# A Minibinder for Elongator Complex Protein 6: A Worked Example

The target is Elongator complex protein 6 from flowering plants (Mesangiospermae); the sequence may be one domain of it.

Target sequence: MDNSRANLLEEAVGISKGGRVVVVEDCVETSGAFVLHHFLKRSLYPDTSDVVIFIAFAHPFSHYERILRKMGCNLTVHRKNHRFLFLDMLTLECPDRSVKETRQDGLFALYGEIEKAVEIYSSLEGSRTITIMIDDISLIEVAANGSSNHVLDFLHYCYTLKAKYGCSFVTLNHEDIYSSANMLPLILQPEYLADVIIKAEPLATGLASDVHGQLTVLNKGSVCDLGGSSSKVCNFHFRVKENIVDYFYPGTQT

Starting binder, the first baseline: VRRFFYDDDDNPLLELYQELKSMGLDSEDIREIIRIFYKMRIKNRGGAVDFSELLDEFREKRQ

Modelled complex:
């Protein structure tokens, strides 16, 4: 039961009535993974029946289980209760090795697994939000051996699940891995599809012993905005601790 | 003997990045090595990546 007034990230993101696409962007020097973990815990609050479908390219289940446990979220329990579906693309022993070697066919099959899971959860009685999380888009591109069009097609297919089932998305993208110009669509197209963009960046002034970086949150539209489509930009600092992240404005020392 | 574990509690990507930067490699080369690192990590089913093999693979690609 966190105080939402004390959490600048929650204030910047705001509340959405429908499915929403959130893109988290970071760089190697300043990880944004904690934002993904934040949304994972938020989606699994005990007072809802919400569901997370988590596609993992970056880490095995044990990694997320340990991190979320420190945050007070037991992913093992949620998996047993069918609130957390983990699609392990990193350590999964595939019966068909062609899924990994033929990235075009593998991404189509992965989309099929995601759509099937979404359909099943949508058919159950009760109101629930289905959130699809990907850690991360950059590793899809690496695994697809540089076939960026197939990754973009996969993301577009997943986006149709928002329109069809009202799903939400939270994805992580390592922006600096796409430094060459021919890789720019892998940055820009996810940003175009997003309703909220959250960028984790180093501090502009370099090092500060008590600050780990800055977050910039671009919220492209909120139901509460006058006229409906005005963007909001928030920028604040963050400090990652063992089991919590502090957010604060520049020059405020708390 | 030297290797980077993805299963460690720490971020192995950041550790790799800092190691490569300390060696004086430029940003383009570091990013290419990171791409190779992830390919090897996926090939190893998330297992450890041998740093000397990683550098050998990078040197081979530059040829």

No laboratory affinity measurements support what follows: the structures, the contacts and the verdicts on binding are all computed predictions.

## 1. I42F + K43E

The first candidate carries two neighboring substitutions in the binder's second helix. In the baseline, Ile42 packs against the target's Ala143, while Lys43 has no steady contact with the target.

Predicted affinity is higher, and both substitutions are carried forward. Phe42 now packs against the target's Phe57, Met89, Leu90 and Ala143, whereas Glu43 still touches nothing steadily. Elsewhere, binder Asp8 gains a salt bridge with target Arg66, and binder Ile34 packs on target Val28. A likely reason is that the larger, aromatic side chain covers more of a nonpolar surface, though the pair was not tested separately.

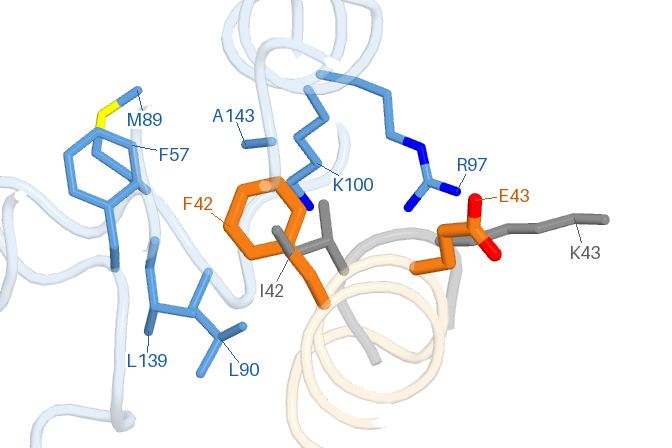
Close-up of I42F + K43E, with the old side chains in gray, the new ones in orange and target residues, including Phe57, Met89, Leu90 and Ala143, in blue. These views use one predicted model apiece and draw its polar contacts as dashes; the text counts only contacts that most of the models share.

## 2. L13F + Y17H + R31V

Two of these substitutions fall in helix 1 and one in helix 2. Leu13 packs on the target's Val28. Tyr17 packs on target Val28 and Glu29 and hydrogen-bonds to Glu29. Arg31 makes a hydrogen bond to the backbone of target Asp176.

This candidate has lower predicted affinity, so the baseline stands. Phe13 only grazes Val28. His17 keeps the packing of Tyr17 but not its hydrogen bond, and Val31 packs on target Asp176 and Ile177 without the polar contact. Binder Asp8 also loses its contacts with Arg66. The overall loss of polar contact may contribute, but three substitutions arrived together and none can be singled out.

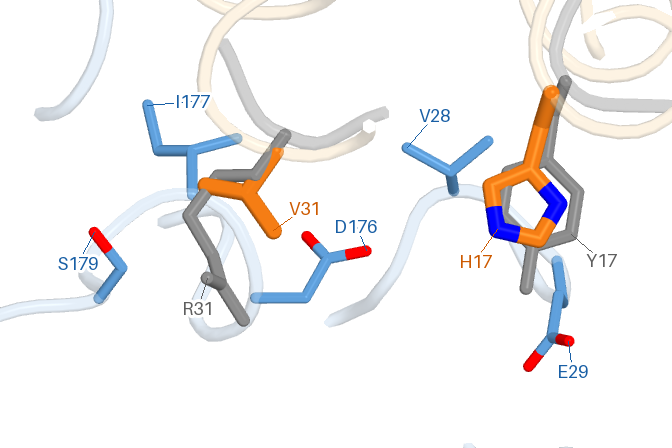
Close-up of Y17H and R31V, with target residues Val28, Glu29, Asp176, Ile177 and Ser179.

## 3. D10E + P12A + L13R

All three substitutions lie in helix 1. Neither Asp10 nor Pro12 has a steady target contact in the baseline; Leu13 packs on the target's Val28.

Here predicted affinity is higher, and all three substitutions join the baseline. Arg13 forms a salt bridge with target Asp26, hydrogen-bonds to His174, and packs on Val28 and Ser31. Glu10 and Ala12 remain without steady contacts. The probable gain is the pairing of a positive side chain with a negative one, although the company of D10E and P12A leaves that unproven.

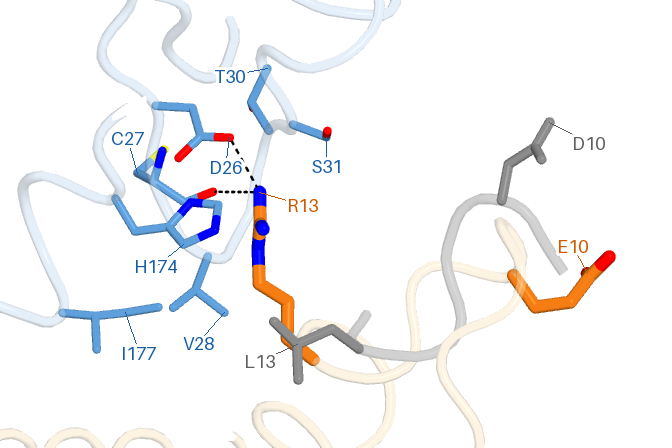
Close-up of L13R and D10E, with target residues including Asp26, Val28, Ser31 and His174.

## 4. D9N

This single substitution, in helix 1, removes a negative charge while leaving the side chain about the same size. Asp9 forms a salt bridge with the target's Arg66.

Predicted affinity is essentially unchanged, and Asp9 stays in the baseline. Asn9, being neutral, cannot form the salt bridge and finds no steady contact of its own. The bridge therefore seems to be worth little here, perhaps because binder Asp8 also pairs with Arg66.

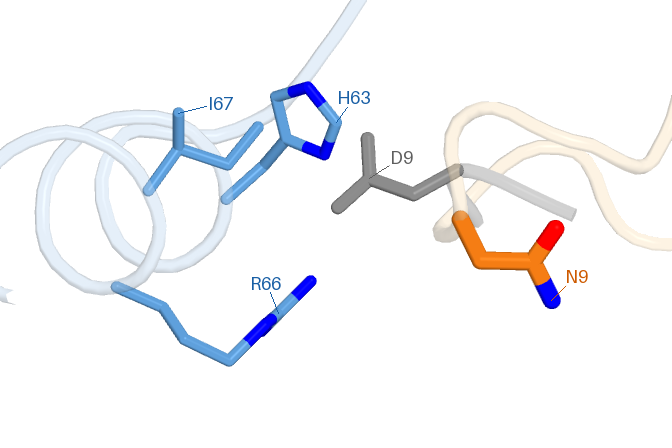
Close-up of D9N, with target residues His63, Arg66 and Ile67.

## 5. D9L

The same position now receives a nonpolar side chain. Once again, what is given up is the salt bridge between Asp9 and the target's Arg66.

The result is higher predicted affinity, and Leu9 enters the baseline. Its own contacts are light: it grazes target Ala58, His59, Leu139 and His174. Nearby, binder Asp8 packs on target His63 and Glu10 packs on Ser31, while binder Arg41 loses a hydrogen bond to His59. A nonpolar side chain may simply suit the neighborhood of Ala58 and Leu139 better than a charged one. Because this substitution was made alone, the gain belongs to it, even if such slight contacts explain it only in part.

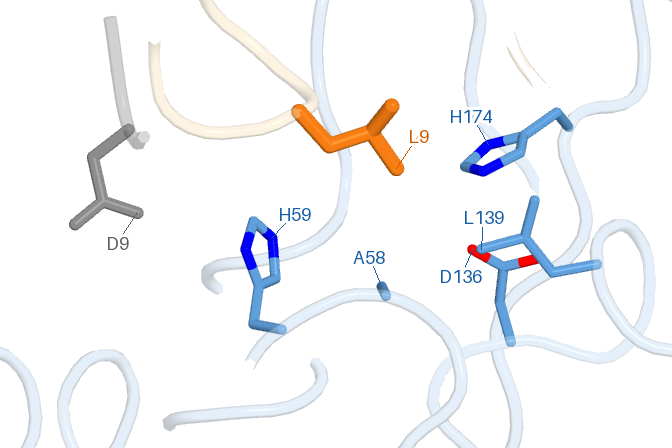
Close-up of D9L, with the old binder laid onto the new pose and target residues Ala58, His59, Asp136, Leu139 and His174.

## 6. E10K + F42S

One substitution is in each helix. Glu10 packs on the target's Ser31 and Ala33 and hydrogen-bonds to His59. Phe42 packs on target Phe57, Met89, Leu90, Val142 and Ala143.

Predicted affinity is much lower, and neither substitution is kept. The binder shifts in its modelled pose. Lys10 has no steady contact, and Ser42 makes only light contact with Leu90 and Ala143. Binder Tyr38 also stops packing on His174. Serine is probably too small and polar to replace phenylalanine on this nonpolar surface, but the share owed to E10K is unknown.

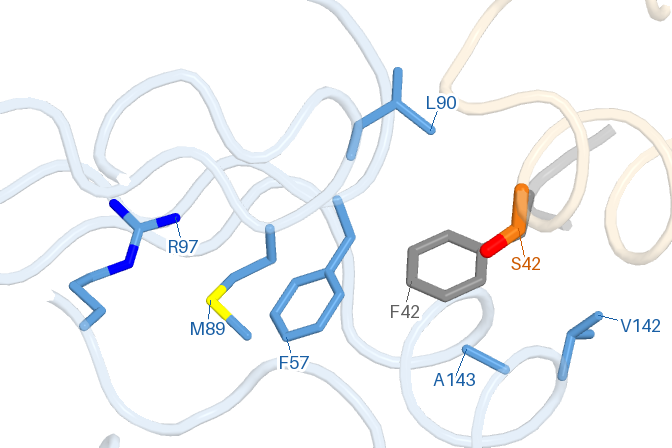
Close-up of F42S, with target residues including Phe57, Met89, Leu90, Val142 and Ala143.

## 7. Y17N + R41S

Tyr17, in helix 1, packs on the target's Val28 and Glu29 and hydrogen-bonds to Glu29. Arg41, in helix 2, hydrogen-bonds to the backbone of target Ala58.

The candidate falls short of the baseline, with lower predicted affinity. Asn17 packs only on Val28, and Ser41 has no steady contact. Binder Asp8 loses its salt bridge with Arg66, while Leu9 gains packing and a backbone hydrogen bond to His59. Both new side chains are smaller than the old ones, which plausibly explains the lost contact; the two effects remain entangled.

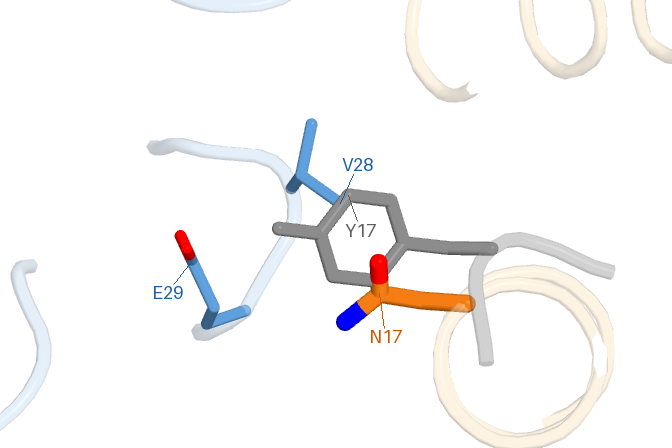
Close-up of Y17N, with target residues Val28 and Glu29.

## 8. Y17D + E28P

Position 17 changes again, this time to a negative residue. As before, Tyr17 packs on the target's Val28 and Glu29 and hydrogen-bonds to Glu29. Glu28, in helix 2, hydrogen-bonds to target Ser180.

Predicted affinity drops by a large margin, and the baseline is retained. Asp17 still packs on Val28 but sits close to Glu29, which carries the same charge. Pro28 has no steady contact. A new salt bridge between binder Lys21 and Glu29 does not make up the difference. Repulsion between like charges is a likely contributor, with E28P an untested partner in the loss.

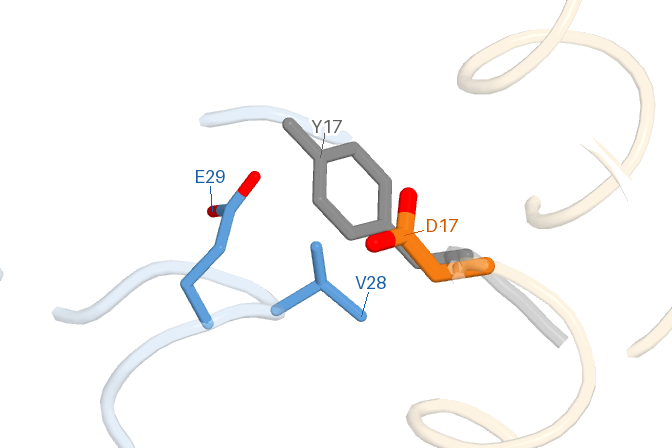
Close-up of Y17D, with target residues Val28 and Glu29.

## 9. L9Y + R13N + R41A

Leu9 grazes the target's Ala58, His59, Leu139 and His174. Arg13 has a salt bridge with target Asp26, hydrogen bonds to His174 and the backbone of Cys27, and packing on Val28. Arg41 hydrogen-bonds to the backbone of Ala58.

For this trio, predicted affinity is much lower, and nothing is carried forward. Tyr9 in fact gains firmer packing, on His59 and His174. Asn13, however, keeps only Val28, and Ala41 has no steady contact. Neutral asparagine cannot form arginine's salt bridge with Asp26, a probable part of the loss, though the design does not separate it from the other two changes.

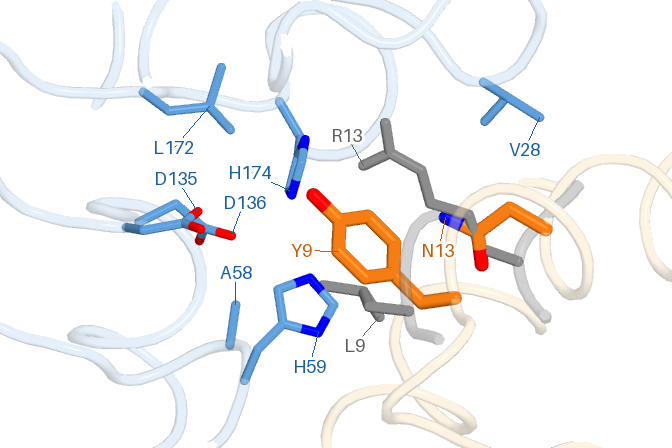
Close-up of L9Y and R13N, with target residues including Val28, Ala58, His59 and His174.

## 10. E10Q + I34L

Glu10, in helix 1, packs on the target's Ser31 and Ala33 and hydrogen-bonds to His59. Ile34, in helix 2, packs on target Ile177.

The candidate and the baseline are nearly level in predicted affinity, so the baseline is left as it is. Gln10 packs on the same two residues and hydrogen-bonds to Ser31 instead of His59. Leu34 packs on Val28 rather than Ile177. Both exchanges preserve approximate size, and glutamine remains polar, which may be why so little changes.

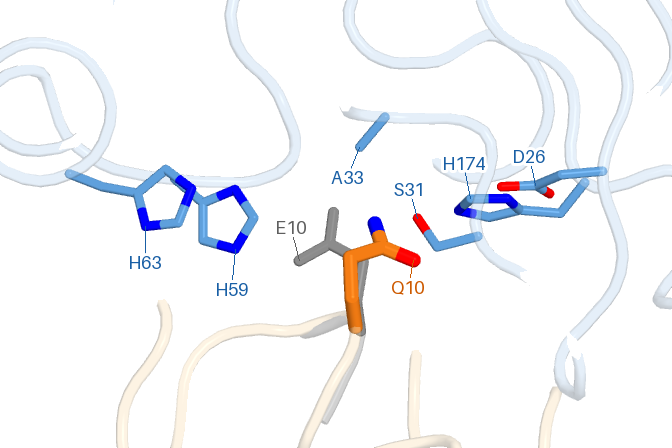
Close-up of E10Q, with target residues including Ser31, Ala33, His59 and His174.

## 11. Y17F + R41F

Phenylalanine goes into both helices. Tyr17 packs on the target's Val28 and Glu29 and hydrogen-bonds to Glu29; Arg41 hydrogen-bonds to the backbone of Ala58.

Lower predicted affinity follows, and the baseline holds. Phe17 packs just as tyrosine did, without the hydrogen bond. Phe41 finds new nonpolar contacts with target Leu90 and Leu139 but gives up the link to Ala58. Since a phenylalanine side chain cannot hydrogen-bond as arginine does, that lost link may matter, though Y17F could share the cost.

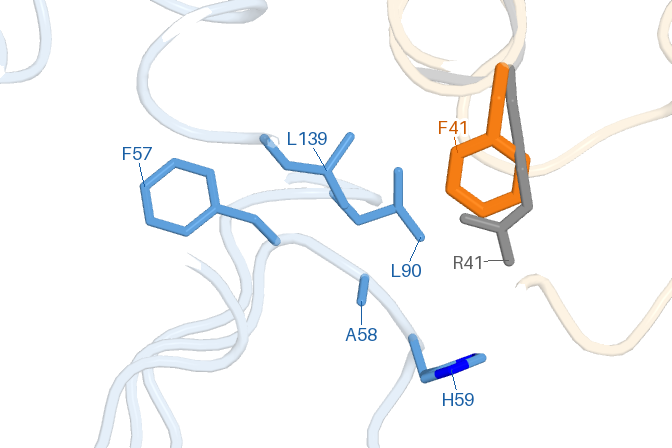
Close-up of R41F, with target residues Phe57, Ala58, His59, Leu90 and Leu139.

## 12. D7G + R31M

Asp7 sits in the loop before helix 1 and has no steady target contact. Arg31, in helix 2, hydrogen-bonds to the backbone of the target's Asp176 and packs on Ile177.

Predicted affinity is higher, and both substitutions pass into the baseline. Gly7 still touches nothing steadily, and Met31 packs on Asp176. Binder Leu9 gains a backbone hydrogen bond to His59, but Tyr17 loses its hydrogen bond to Glu29 and Arg35 its packing on Tyr178. The contacts do not clearly account for the gain, nor do they show which substitution supplies it.

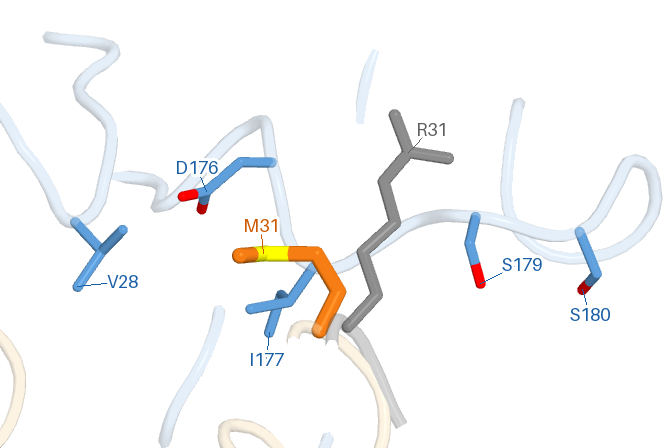
Close-up of R31M, with target residues Val28, Asp176, Ile177, Ser179 and Ser180.

## 13. L14P + Y17F

Both positions are in helix 1. Leu14 grazes the target's Val28 and Glu29. Tyr17 packs on the same two residues, now without a hydrogen bond.

Predicted affinity is lower, and the baseline does not change. Pro14 still grazes Val28, and Phe17 packs on Val28 and Glu29 exactly as tyrosine did. Such small differences in contact do not explain the result, and the pair cannot be divided.

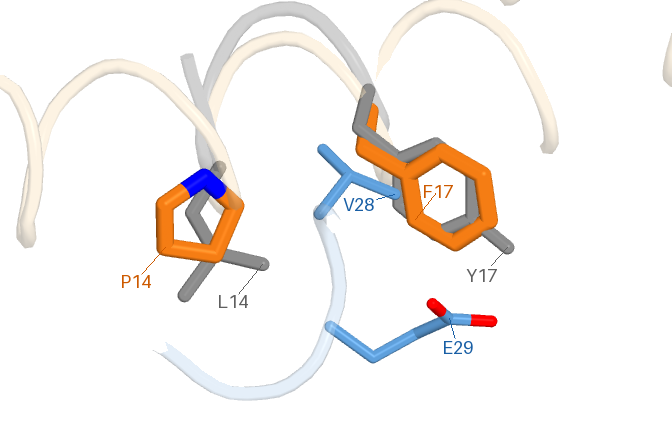
Close-up of Y17F + L14P, with target residues Val28 and Glu29.

## 14. L9S + Y38Q + R45K

Leu9 packs on the target's His59 and makes a backbone hydrogen bond to it. Tyr38, in helix 2, packs on Leu139, Val142, His174 and Ile177. Arg45, in the loop after helix 2, packs on target Glu93 and forms a salt bridge with it.

The three together give lower predicted affinity and are set aside. Ser9 keeps a hydrogen bond to His59 but not the packing. Gln38 retains only Leu139, and Lys45 merely brushes Leu90, Thr91 and Glu93. Glutamine lacks tyrosine's aromatic ring, a plausible reason for the poorer cover of this largely nonpolar patch, but again the blame is shared.

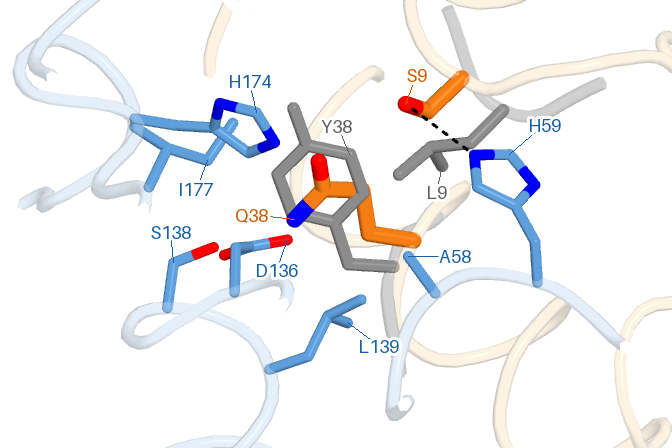
Close-up of Y38Q and L9S, with target residues including His59, Leu139, His174 and Ile177.

## 15. L9S + M31R

Serine returns to position 9, and position 31 reverts to the arginine of the starting binder. Leu9 packs on the target's His59 and makes a backbone hydrogen bond to it; Met31 packs on Asp176.

Predicted affinity is much lower, leaving the baseline in place. Ser9 has no steady contact this time. Arg31 recovers its hydrogen bond to the backbone of Asp176 and packs on Asp176 and Ile177, and binder Tyr17 regains its bond to Glu29. Those polar gains do not compensate. Serine's small, polar side chain is a likely weakness at position 9, but the contribution of M31R is unresolved.

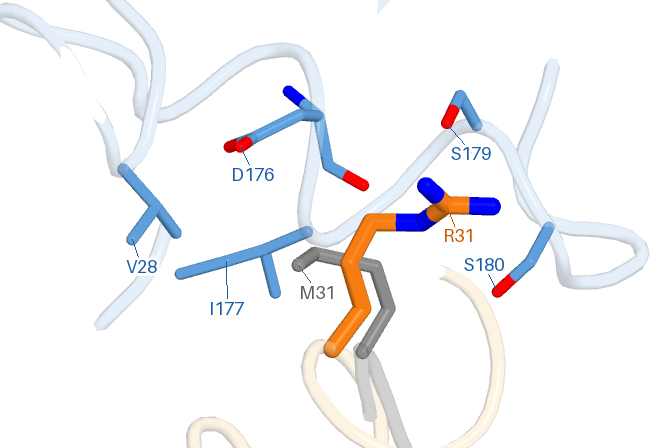
Close-up of M31R, with target residues Val28, Asp176, Ile177, Ser179 and Ser180.

## 16. F42Y

The last candidate makes one substitution in helix 2, adding a hydroxyl group to an aromatic ring. Phe42 packs on the target's Phe57, Met89, Leu90 and Ala143.

Predicted affinity barely moves, and Phe42 remains. Tyr42 packs on the same four residues and adds a hydrogen bond to the backbone of Met89. Keeping the aromatic ring probably preserves most of what matters here, with the extra hydrogen bond worth little in the prediction.

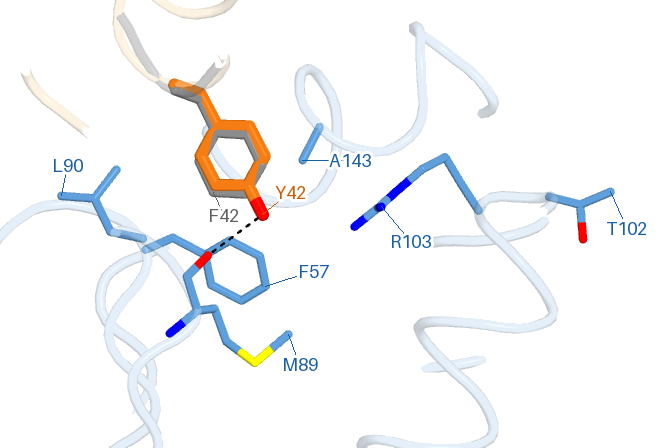
Close-up of F42Y, with target residues including Phe57, Met89, Leu90 and Ala143.

## The final design

The best design is the baseline left by candidate 12. It differs from the starting binder by D7G, D9L, D10E, P12A, L13R, R31M, I42F and K43E. Its predicted affinity is much higher than that of the start, and its modelled interface is confident.

Final binder: VRRFFYGDLENARLELYQELKSMGLDSEDIMEIIRIFYKMRFENRGGAVDFSELLDEFREKRQ

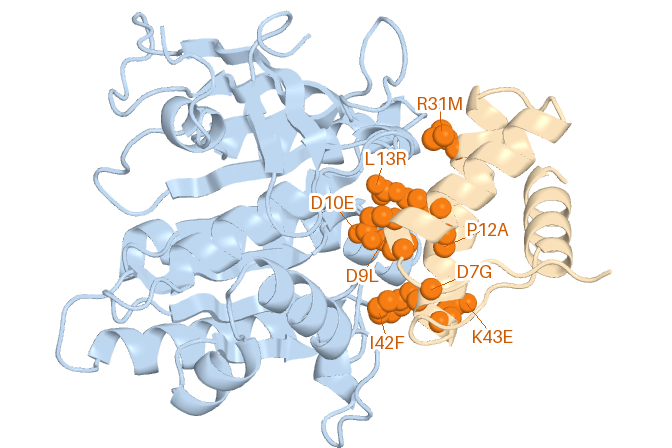
The whole final complex, with the target in pale blue, the binder in pale orange and the side chains that differ from the start as orange spheres.

## What this target wants from a binder

The predictions favor an aromatic side chain at binder position 42, against the target's Phe57, Met89, Leu90 and Ala143. Phenylalanine and tyrosine do about equally well; serine appears only in a much weaker pair. Tyr38 covers the neighboring patch around Leu139 and Val142, and its one replacement, glutamine, belongs to a weaker trio.

At position 9, leucine is the best choice tried, and its advantage over aspartate was shown in isolation. Asparagine does no better than aspartate, while serine and tyrosine occur only in weaker combinations.

Position 13 favors arginine, facing the target's Asp26. Leucine, phenylalanine and asparagine all fare worse there, though always alongside other changes. Position 10 appears to tolerate glutamate or glutamine; lysine is doubtful.

Arg41, which reaches the backbone of Ala58, is best kept: serine, alanine and phenylalanine each accompany a loss. So do all four replacements of Tyr17, and a negative charge there, beside Glu29, looks especially unwise. At position 31, methionine looks preferable to arginine or valine, but no trial isolates it.

The broad pattern is nonpolar and aromatic cover in the center, with arginine placed where the target offers negative charge or open backbone. What to avoid is small polar side chains on the nonpolar patches and negative charge near Glu29. Proline at helix positions 14 and 28 also merits caution, since both trials containing it rank lower.